Mutations in a minibinder against a gamma-glutamylcyclotransferase family protein

The binder covered a surface of the target, a gamma-glutamylcyclotransferase family protein, formed mostly by helices and loops. Aromatic and aliphatic side chains lay there among charged ones, and the 67-residue helical binder rested across them. All structures and changes in binding described here were predicted by computation, and none was observed experimentally.

Target sequence: MTTLFTYGTLKRGFQNHHRIFGGYDIKITPAWTYGKLYDLGYFPALTEGNNKVYGELIEFDNPEILNRVDYLEGFKGKNHPHNYYERRMVDVFVGDDTVTAWAYFLNKSKIIESDGELITSGVW

Starting binder sequence: MSREERRRRKRREIEPFLFAAQQVLAGLALAEADMRSSDEEIAALAAEAKRELEELGERFRRRLRQL

Here is the predicted structure of the unmutated complex.
Amino acid sequence: MTTLFTYGTLKRGFQNHHRIFGGYDIKITPAWTYGKLYDLGYFPALTEGNNKVYGELIEFDNPEILNRVDYLEGFKGKNHPHNYYERRMVDVFVGDDTVTAWAYFLNKSKIIESDGELITSGVW
Amino acid sequence: MSREERRRRKRREIEPFLFAAQQVLAGLALAEADMRSSDEEIAALAAEAKRELEELGERFRRRLRQL
């Protein structure tokens, strides 16, 4: 069982959802995490912070799915010098429950360099 | 602000666009892998398209760094 929190283009109805998850057996539940959500135009970015960031919890057994997400997000391994996003385990809230899930984070320097705009609603 | 500083700032402003383009390349690689056993001609076409777009993107990045 692998659990992923998504807040951007991997959400249902967004451009990368079917490309990554189509044909795979997955479970999707509305969820949120603590952080800060930024708009970069073509996609959002998550940083550490104390705002509520809303998205979807995606659960799956097939380990190939996480490899596909890593490839899409430019994550080549922990602390790899050429990573675009970094993948971290975080607490994710589903109703009154808390689960630990993977989430992709972008370095604040990249957000500043890209003129990222804070999304105060927490919904991209 | 100097002309050189202005150019560096403008180059950084397009970085999210370049990453979005890389996600298209990732999609082609995944399409190749997904189609390899069911339609190898489409898989080969996806692989070819990916290589051509990578070459174009590298030329663009190289030119951009030199501005």

Each step introduced one mutation into the parent sequence, meaning the best design up to that point. Mutations always refer to the binder.

Step 1. As a variant of the starting design, Arg12Lys was predicted to be a weaker binder. Arg12, in the first helix, had packed against the target's Glu113, and with lysine the complex could not be modelled with confidence. Lysine keeps the positive charge but is shorter and lacks the broad guanidinium group, so charge alone did not seem to account for arginine's contribution.

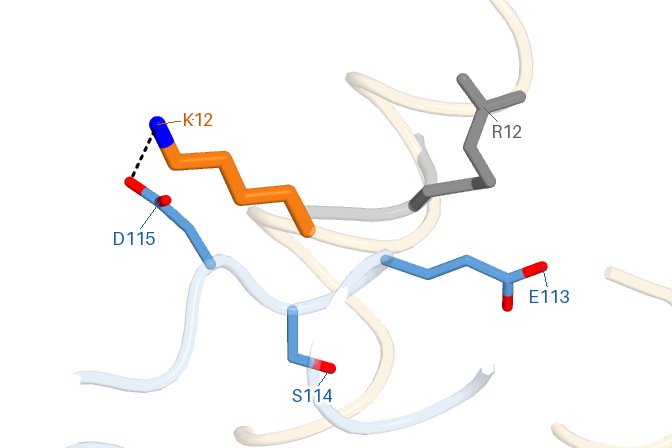
Arg12Lys near the target's Glu113, Ser114 and Asp115, with the old side chain in gray, the new one in orange and target residues in blue. These views use one predicted model apiece and draw its polar contacts as dashes; the text follows the consensus of the predictions, so the two can differ.

Step 2. Pro16Leu, applied to the same parent, yielded a looser binder in the prediction. Pro16 had rested on the target's Phe43 and Ser114 from the first helix, whereas the variant had no reliable placement. The branched leucine may have fitted poorly where the compact proline ring had been.

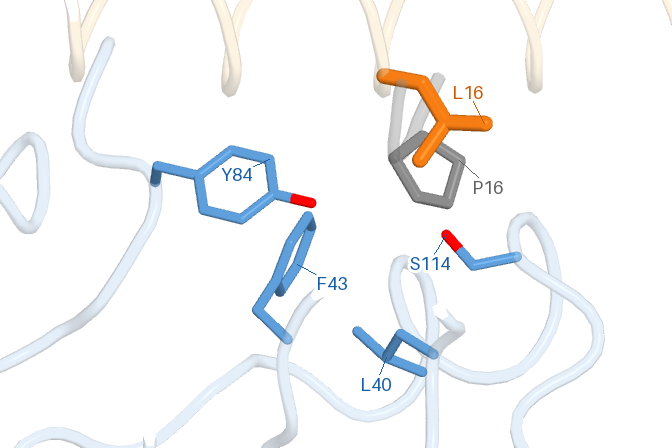
Pro16Leu beside the target's Leu40, Phe43, Tyr84 and Ser114.

Step 3. Gly27Leu: a better binder, as computed. Gly27, in the first helix, had only grazed the target's Arg19, while leucine packed against both Arg19 and Leu72. The binder's Leu30 also gained contact with Arg19, although its Ala26 lost contact with Leu72. Leucine probably filled a space that glycine had left empty, meeting a nonpolar side chain and the aliphatic stem of an arginine, and it also favors a helix more than glycine does. The mutation entered the parent sequence.

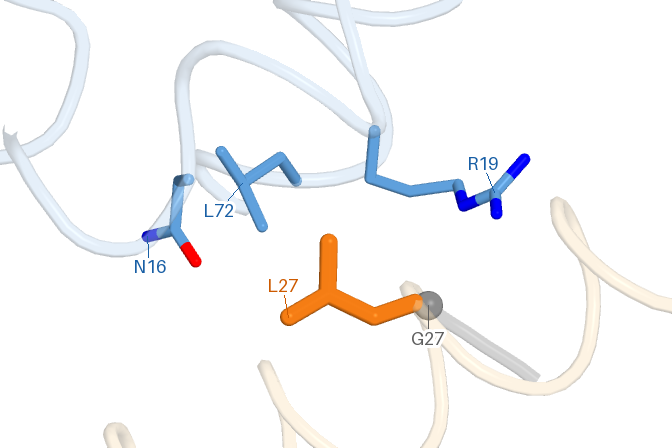
Gly27Leu with the target's Asn16, Arg19 and Leu72.

Step 4. Engineered into the new parent, Leu30Lys was predicted to loosen binding greatly. Leu30, a helical turn beyond Leu27, had packed on the target's Arg19, Arg68 and Tyr71, and no dependable complex emerged with lysine. A positive charge near these arginines would likely be repelled, in addition to the loss of leucine's nonpolar packing.

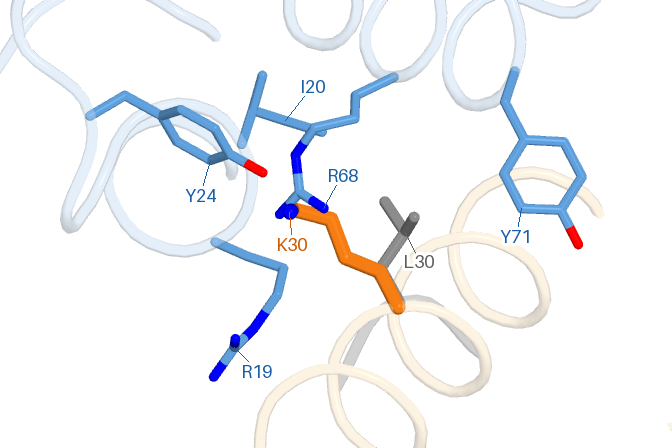
Leu30Lys, with the variant overlaid on the earlier pose, among the target's Arg19, Ile20, Tyr24, Arg68 and Tyr71.

Step 5. The Leu30Phe variant was modelled as a much weaker binder than the parent. Phenylalanine kept the position nonpolar, yet the packing on the target's Arg19, Arg68 and Tyr71 gave way to an uncertain pose. Together with the lysine result, this suggested that the site required leucine's size and shape as well as its hydrophobicity.

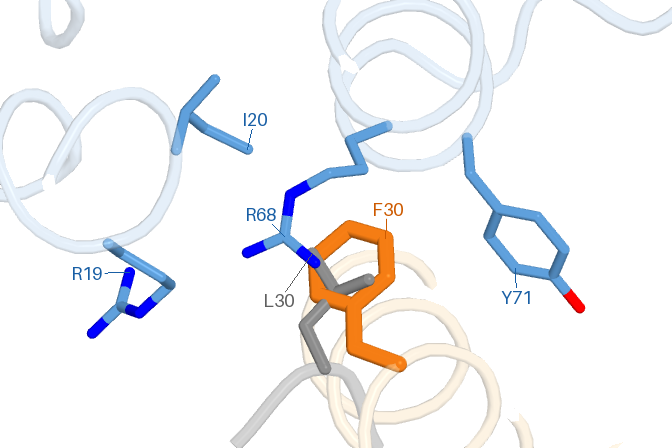
Leu30Phe among the target's Arg19, Ile20, Arg68 and Tyr71.

Step 6. Applied to the parent, Leu27Tyr yielded a far looser predicted binder. Leu27 had fitted against the target's Arg19 and Leu72, but the tyrosine variant could not be placed with any assurance. Its long, rigid ring and hydroxyl may have been too much for the space that leucine occupied.

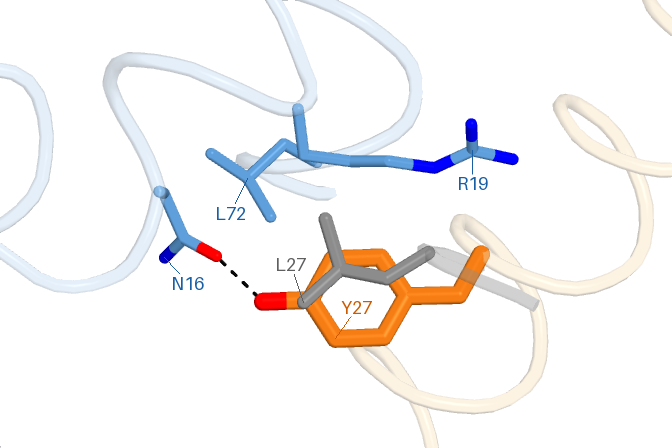
Leu27Tyr near the target's Asn16, Arg19 and Leu72.

Step 7. Leu27Asp: a much worse binder by prediction. Aspartate might in principle have paired with the target's Arg19, but no trustworthy binding arrangement was found. A short, charged side chain is costly to shield from water and is a poor partner for the target's Leu72, which probably outweighed any attraction to the arginine.

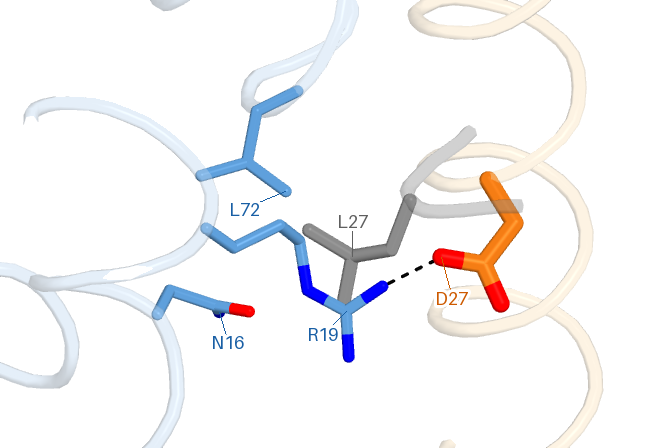
Leu27Asp beside the target's Asn16, Arg19 and Leu72.

Step 8. Introduced into the parent sequence, Ala26Ile sharply loosened the computed binding. Ala26 had held its methyl group against the target's Tyr71, and with isoleucine the binder's position became uncertain. The first helix presumably passed too close to the target here to admit a side chain that branches right beside the backbone.

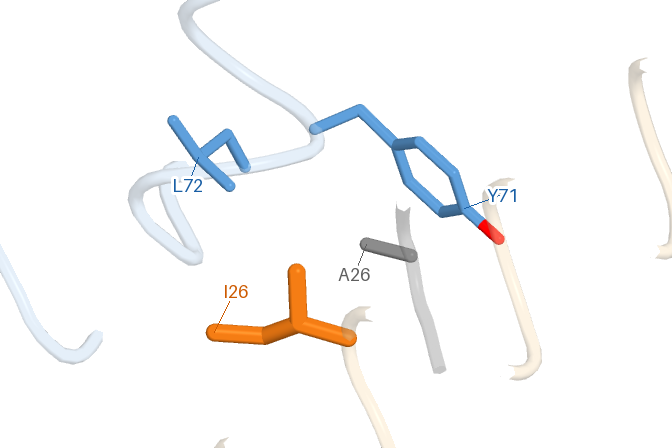
Ala26Ile, with the variant overlaid on the earlier pose, next to the target's Tyr71 and Leu72.

Step 9. As a variant of the parent, Arg59Glu was predicted to be a stronger binder. Arg59, in the second helix, had made no lasting contact with the target, whereas glutamate packed on the target's Tyr42 and the whole binder shifted. The binder's Pro16 gained the target's Leu40 and Tyr42, and Leu27 reached the target's Ile20. In exchange, Arg12 left the target's Glu113, Pro16 left Ser114, and Ala29 left Tyr71.

The benefit may have come from this reseating onto nonpolar residues as much as from the glutamate itself. Reversing a charge in an arginine-rich stretch could also have eased repulsion within the helix. The parent sequence now carried Gly27Leu/Arg59Glu.

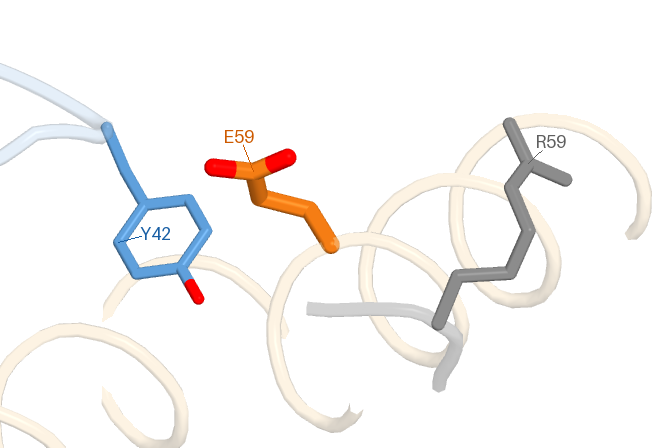
Arg59Glu beside the target's Tyr42, with the old binder overlaid on the new pose.

Step 10. Arg36Tyr, applied to this parent, yielded a looser binder in the model. Position 36 lay toward the end of the first helix, and neither arginine nor tyrosine touched the target consistently. The contacts did not explain the result.

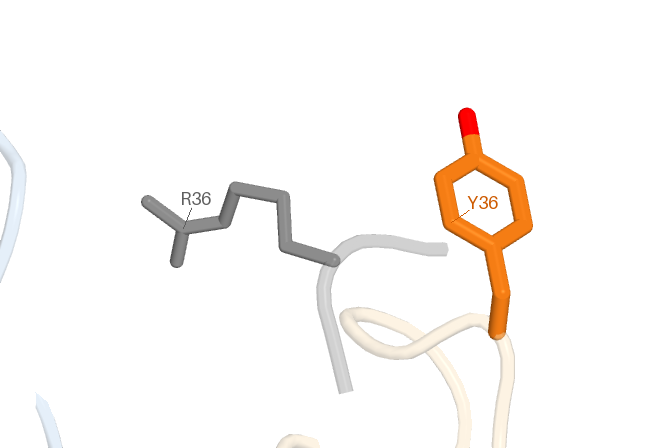
Arg36Tyr, with the old binder overlaid on the new pose and no target residue close enough to be drawn.

Step 11. Arg12Leu: essentially no change in predicted binding. In this parent, Arg12 packed on the target's Asp115. Leucine lay against the target's Lys110 and Ile112 instead, while the binder's Pro16 lost the target's Leu40. The new nonpolar packing may have balanced what was lost, so a positive charge at position 12 appeared dispensable in this pose. The parent kept its arginine.

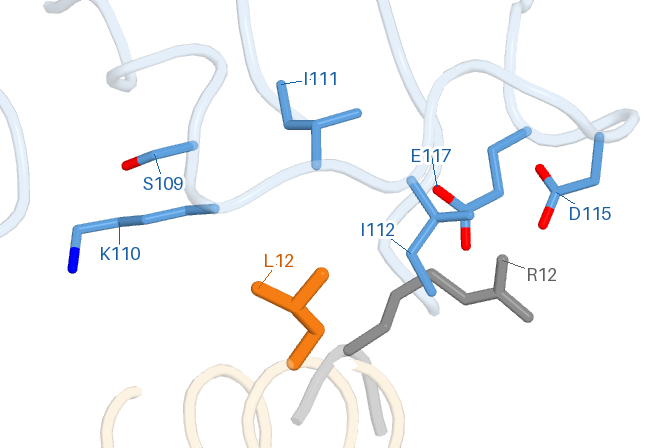
Arg12Leu near the target's Ser109 to Ile112, Asp115 and Glu117.

Step 12. Engineered into the parent, Phe19Val was computed to loosen binding severely. From the first helix, Phe19 had reached into a cluster formed by the target's Phe43, Glu73, Tyr84 and Tyr85. Valine retained only Phe43 and Tyr84, and the binder's Pro16 lost the target's Leu40 and Phe43 while regaining Ser114. Valine was apparently too short to fill this largely aromatic site, and the neighboring packing seemed to depend on the phenyl ring as well.

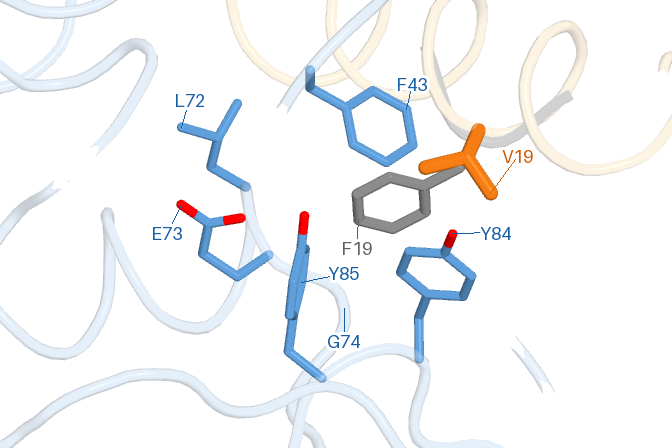
Phe19Val among the target's Phe43, Leu72, Glu73, Gly74, Tyr84 and Tyr85.

Step 13. The Leu27His variant was predicted to bind much more weakly than the parent. Histidine kept contact with the target's Arg19 but gave up leucine's packing on Ile20 and Leu72. The salt bridge from the binder's Glu48 to Arg19 also disappeared, as did the contact of Pro16 with the target's Leu40.

Elsewhere, the binder's Arg12 returned to the target's Glu113, and Glu15 packed on the target's Tyr84 while approaching the like charge of Glu113. Taken with glycine, tyrosine and aspartate, the result suggested that position 27 was best served by a medium-sized aliphatic side chain.

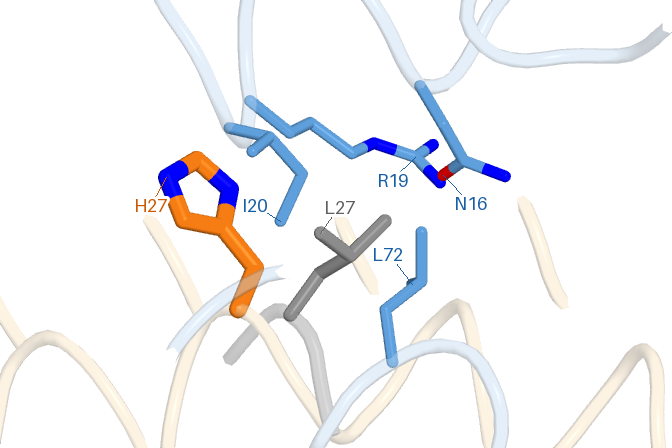
Leu27His with the target's Asn16, Arg19, Ile20 and Leu72.

Step 14. Applied to the parent sequence, Pro16Asn yielded a binder of about the same predicted strength. Asparagine kept proline's packing on the target's Tyr42 and Phe43, lost Leu40, and formed a hydrogen bond to Tyr84. The binder's Arg9 also gained packing and a salt bridge with the target's Asp115. These polar gains plausibly offset the lost packing, and asparagine may have fitted more readily than the bulkier leucine, although leucine had been tried in an earlier parent. Proline was retained.

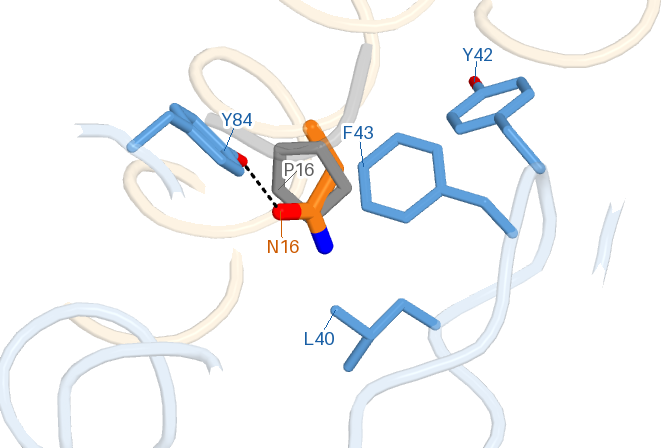
Pro16Asn beside the target's Leu40, Tyr42, Phe43 and Tyr84.

Step 15. Arg36Ala: a worse binder, according to the model. Like arginine, alanine made no stable contact with the target, and the binder's Leu27 even gained packing on the target's Asn16, so the contacts again offered no explanation. Since both a large and a small uncharged replacement had lowered predicted binding, Arg36 may have acted indirectly, perhaps by supporting the binder's own fold.

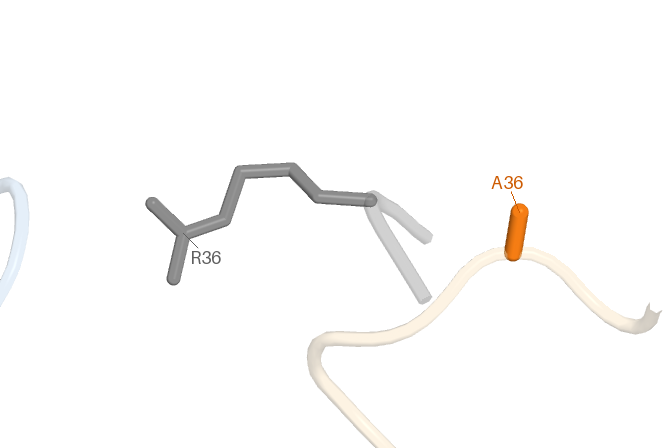
Arg36Ala, with the old binder overlaid on the new pose and no target residue near enough to show.

Step 16. Built into the parent, Ala20Trp greatly loosened predicted binding. Ala20, in the first helix, had sat against the target's Tyr42 and Phe43, and the tryptophan variant yielded no convincing complex. Aromatic neighbors can favor an indole ring, but there was probably no room for one. As at position 26, a small side chain seemed to let the helix lie close to the target.

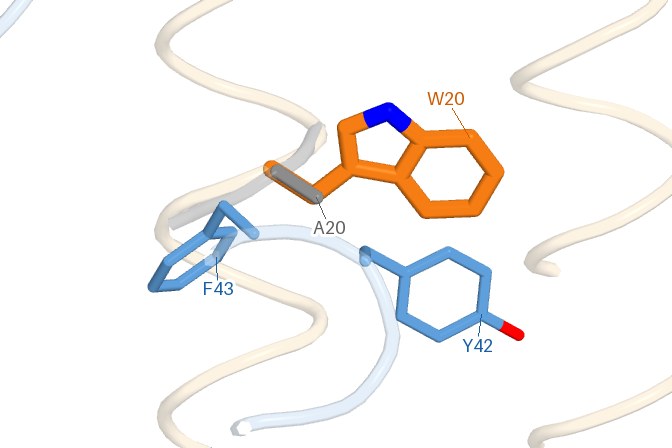
Ala20Trp against the target's Tyr42 and Phe43.

Step 17. As a variant of the parent, Arg63Trp was a weaker binder in the computation. Arg63 had packed on the target's Tyr42 from the second helix, whereas tryptophan found no regular partner. The binder's Pro16 lost the target's Leu40 and Tyr42, and Ala20 lost Phe43. A new hydrogen bond from Glu59 to Tyr42 and packing of Arg12 on the target's Ile112 apparently did not compensate. Arginine's long, flexible chain may have reached the tyrosine in a way that the rigid indole could not.

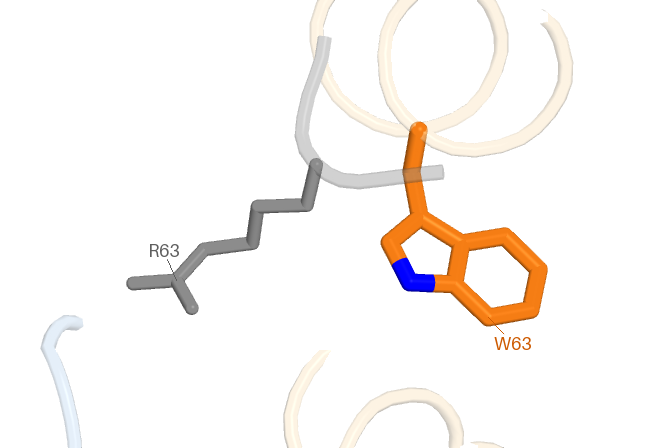
Arg63Trp, with the old binder overlaid on the new pose and no target residue within drawing range.

Step 18. Glu15Asp, applied to the parent, yielded a tighter predicted binder. Both acids only brushed the target's Tyr84 and Lys110 from the first helix, and the contact changes occurred elsewhere. The binder's Phe19 added packing on the target's Gly74, Asp34 formed a hydrogen bond to the target's Tyr24, and Glu41 packed on the target's Gly23. Meanwhile, Pro16 lost the target's Tyr42 and Phe43, and Ala20 lost Phe43. The shorter side chain may have allowed the binder to settle differently, though its own contacts did not explain the gain. The mutation was kept.

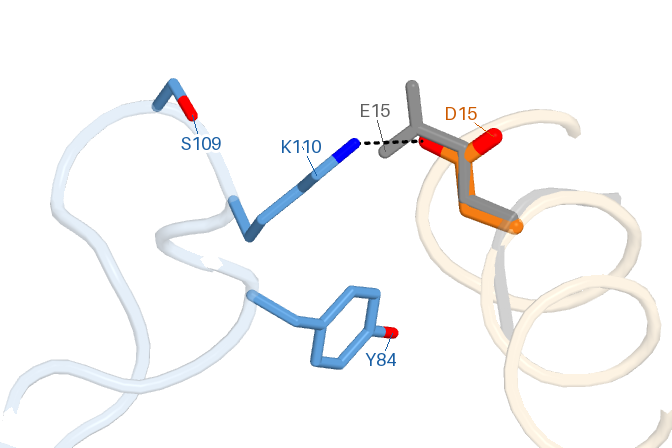
Glu15Asp near the target's Tyr84, Ser109 and Lys110.

The best design overall was Glu15Asp/Gly27Leu/Arg59Glu. It was predicted to bind far better than the starting design, and its interface was modelled with confidence.

Final binder sequence: MSREERRRRKRREIDPFLFAAQQVLALLALAEADMRSSDEEIAALAAEAKRELEELGEEFRRRLRQL

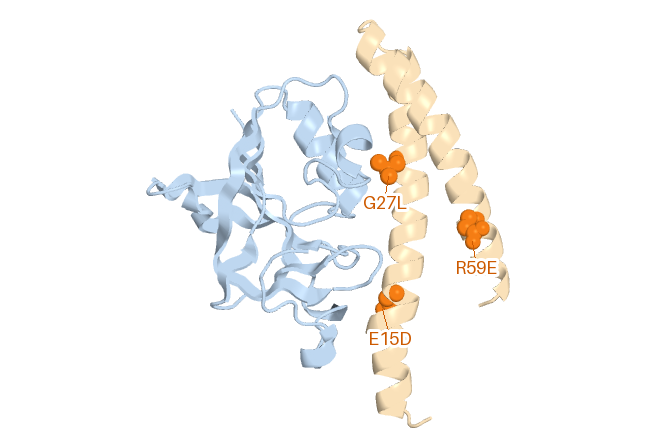
The whole final complex, with the target in pale blue, the binder in pale orange and the side chains that differ from the start as orange spheres.

On this target, the predictions favored a closely fitted first helix, with an aromatic ring at binder position 19 filling the site formed by the target's Phe43, Glu73, Gly74, Tyr84 and Tyr85. They favored leucine at 27, against the target's Arg19, Ile20 and Leu72, and at 30, against its Arg68 and Tyr71. Small residues suited positions 20 and 26, which faced the target's Tyr42 and Tyr71, respectively. Position 16 accepted proline or asparagine, and position 12 accepted arginine or leucine. Aspartate at 15, glutamate at 59 and arginine at 36 and 63 were also preferred, although the reasons at 15 and 36 remained unclear.

Other contacts in the final model were never tested by mutation. The binder's Gln23 hydrogen-bonded to the backbone of the target's Leu72, and Asp34 formed a salt bridge with the target's Arg68 and a hydrogen bond to its Tyr24. The binder's Phe17 and Phe60 packed on the target's Tyr42, to which Arg63 hydrogen-bonded. From the second helix, Glu41, Ile42 and Leu45 covered the target loop from Gly22 to Tyr24, while Glu52 formed a salt bridge with the target's Arg19 and Leu53 packed against it.

The predictions argued against adding bulk at binder positions 20 and 26, shrinking the side chain at 19, or placing lysine at 12 or leucine at 16, at least in the starting design. They also strongly disfavored the charged and aromatic replacements tried at 27 and 30, where leucine appeared to suit the target in both shape and chemistry.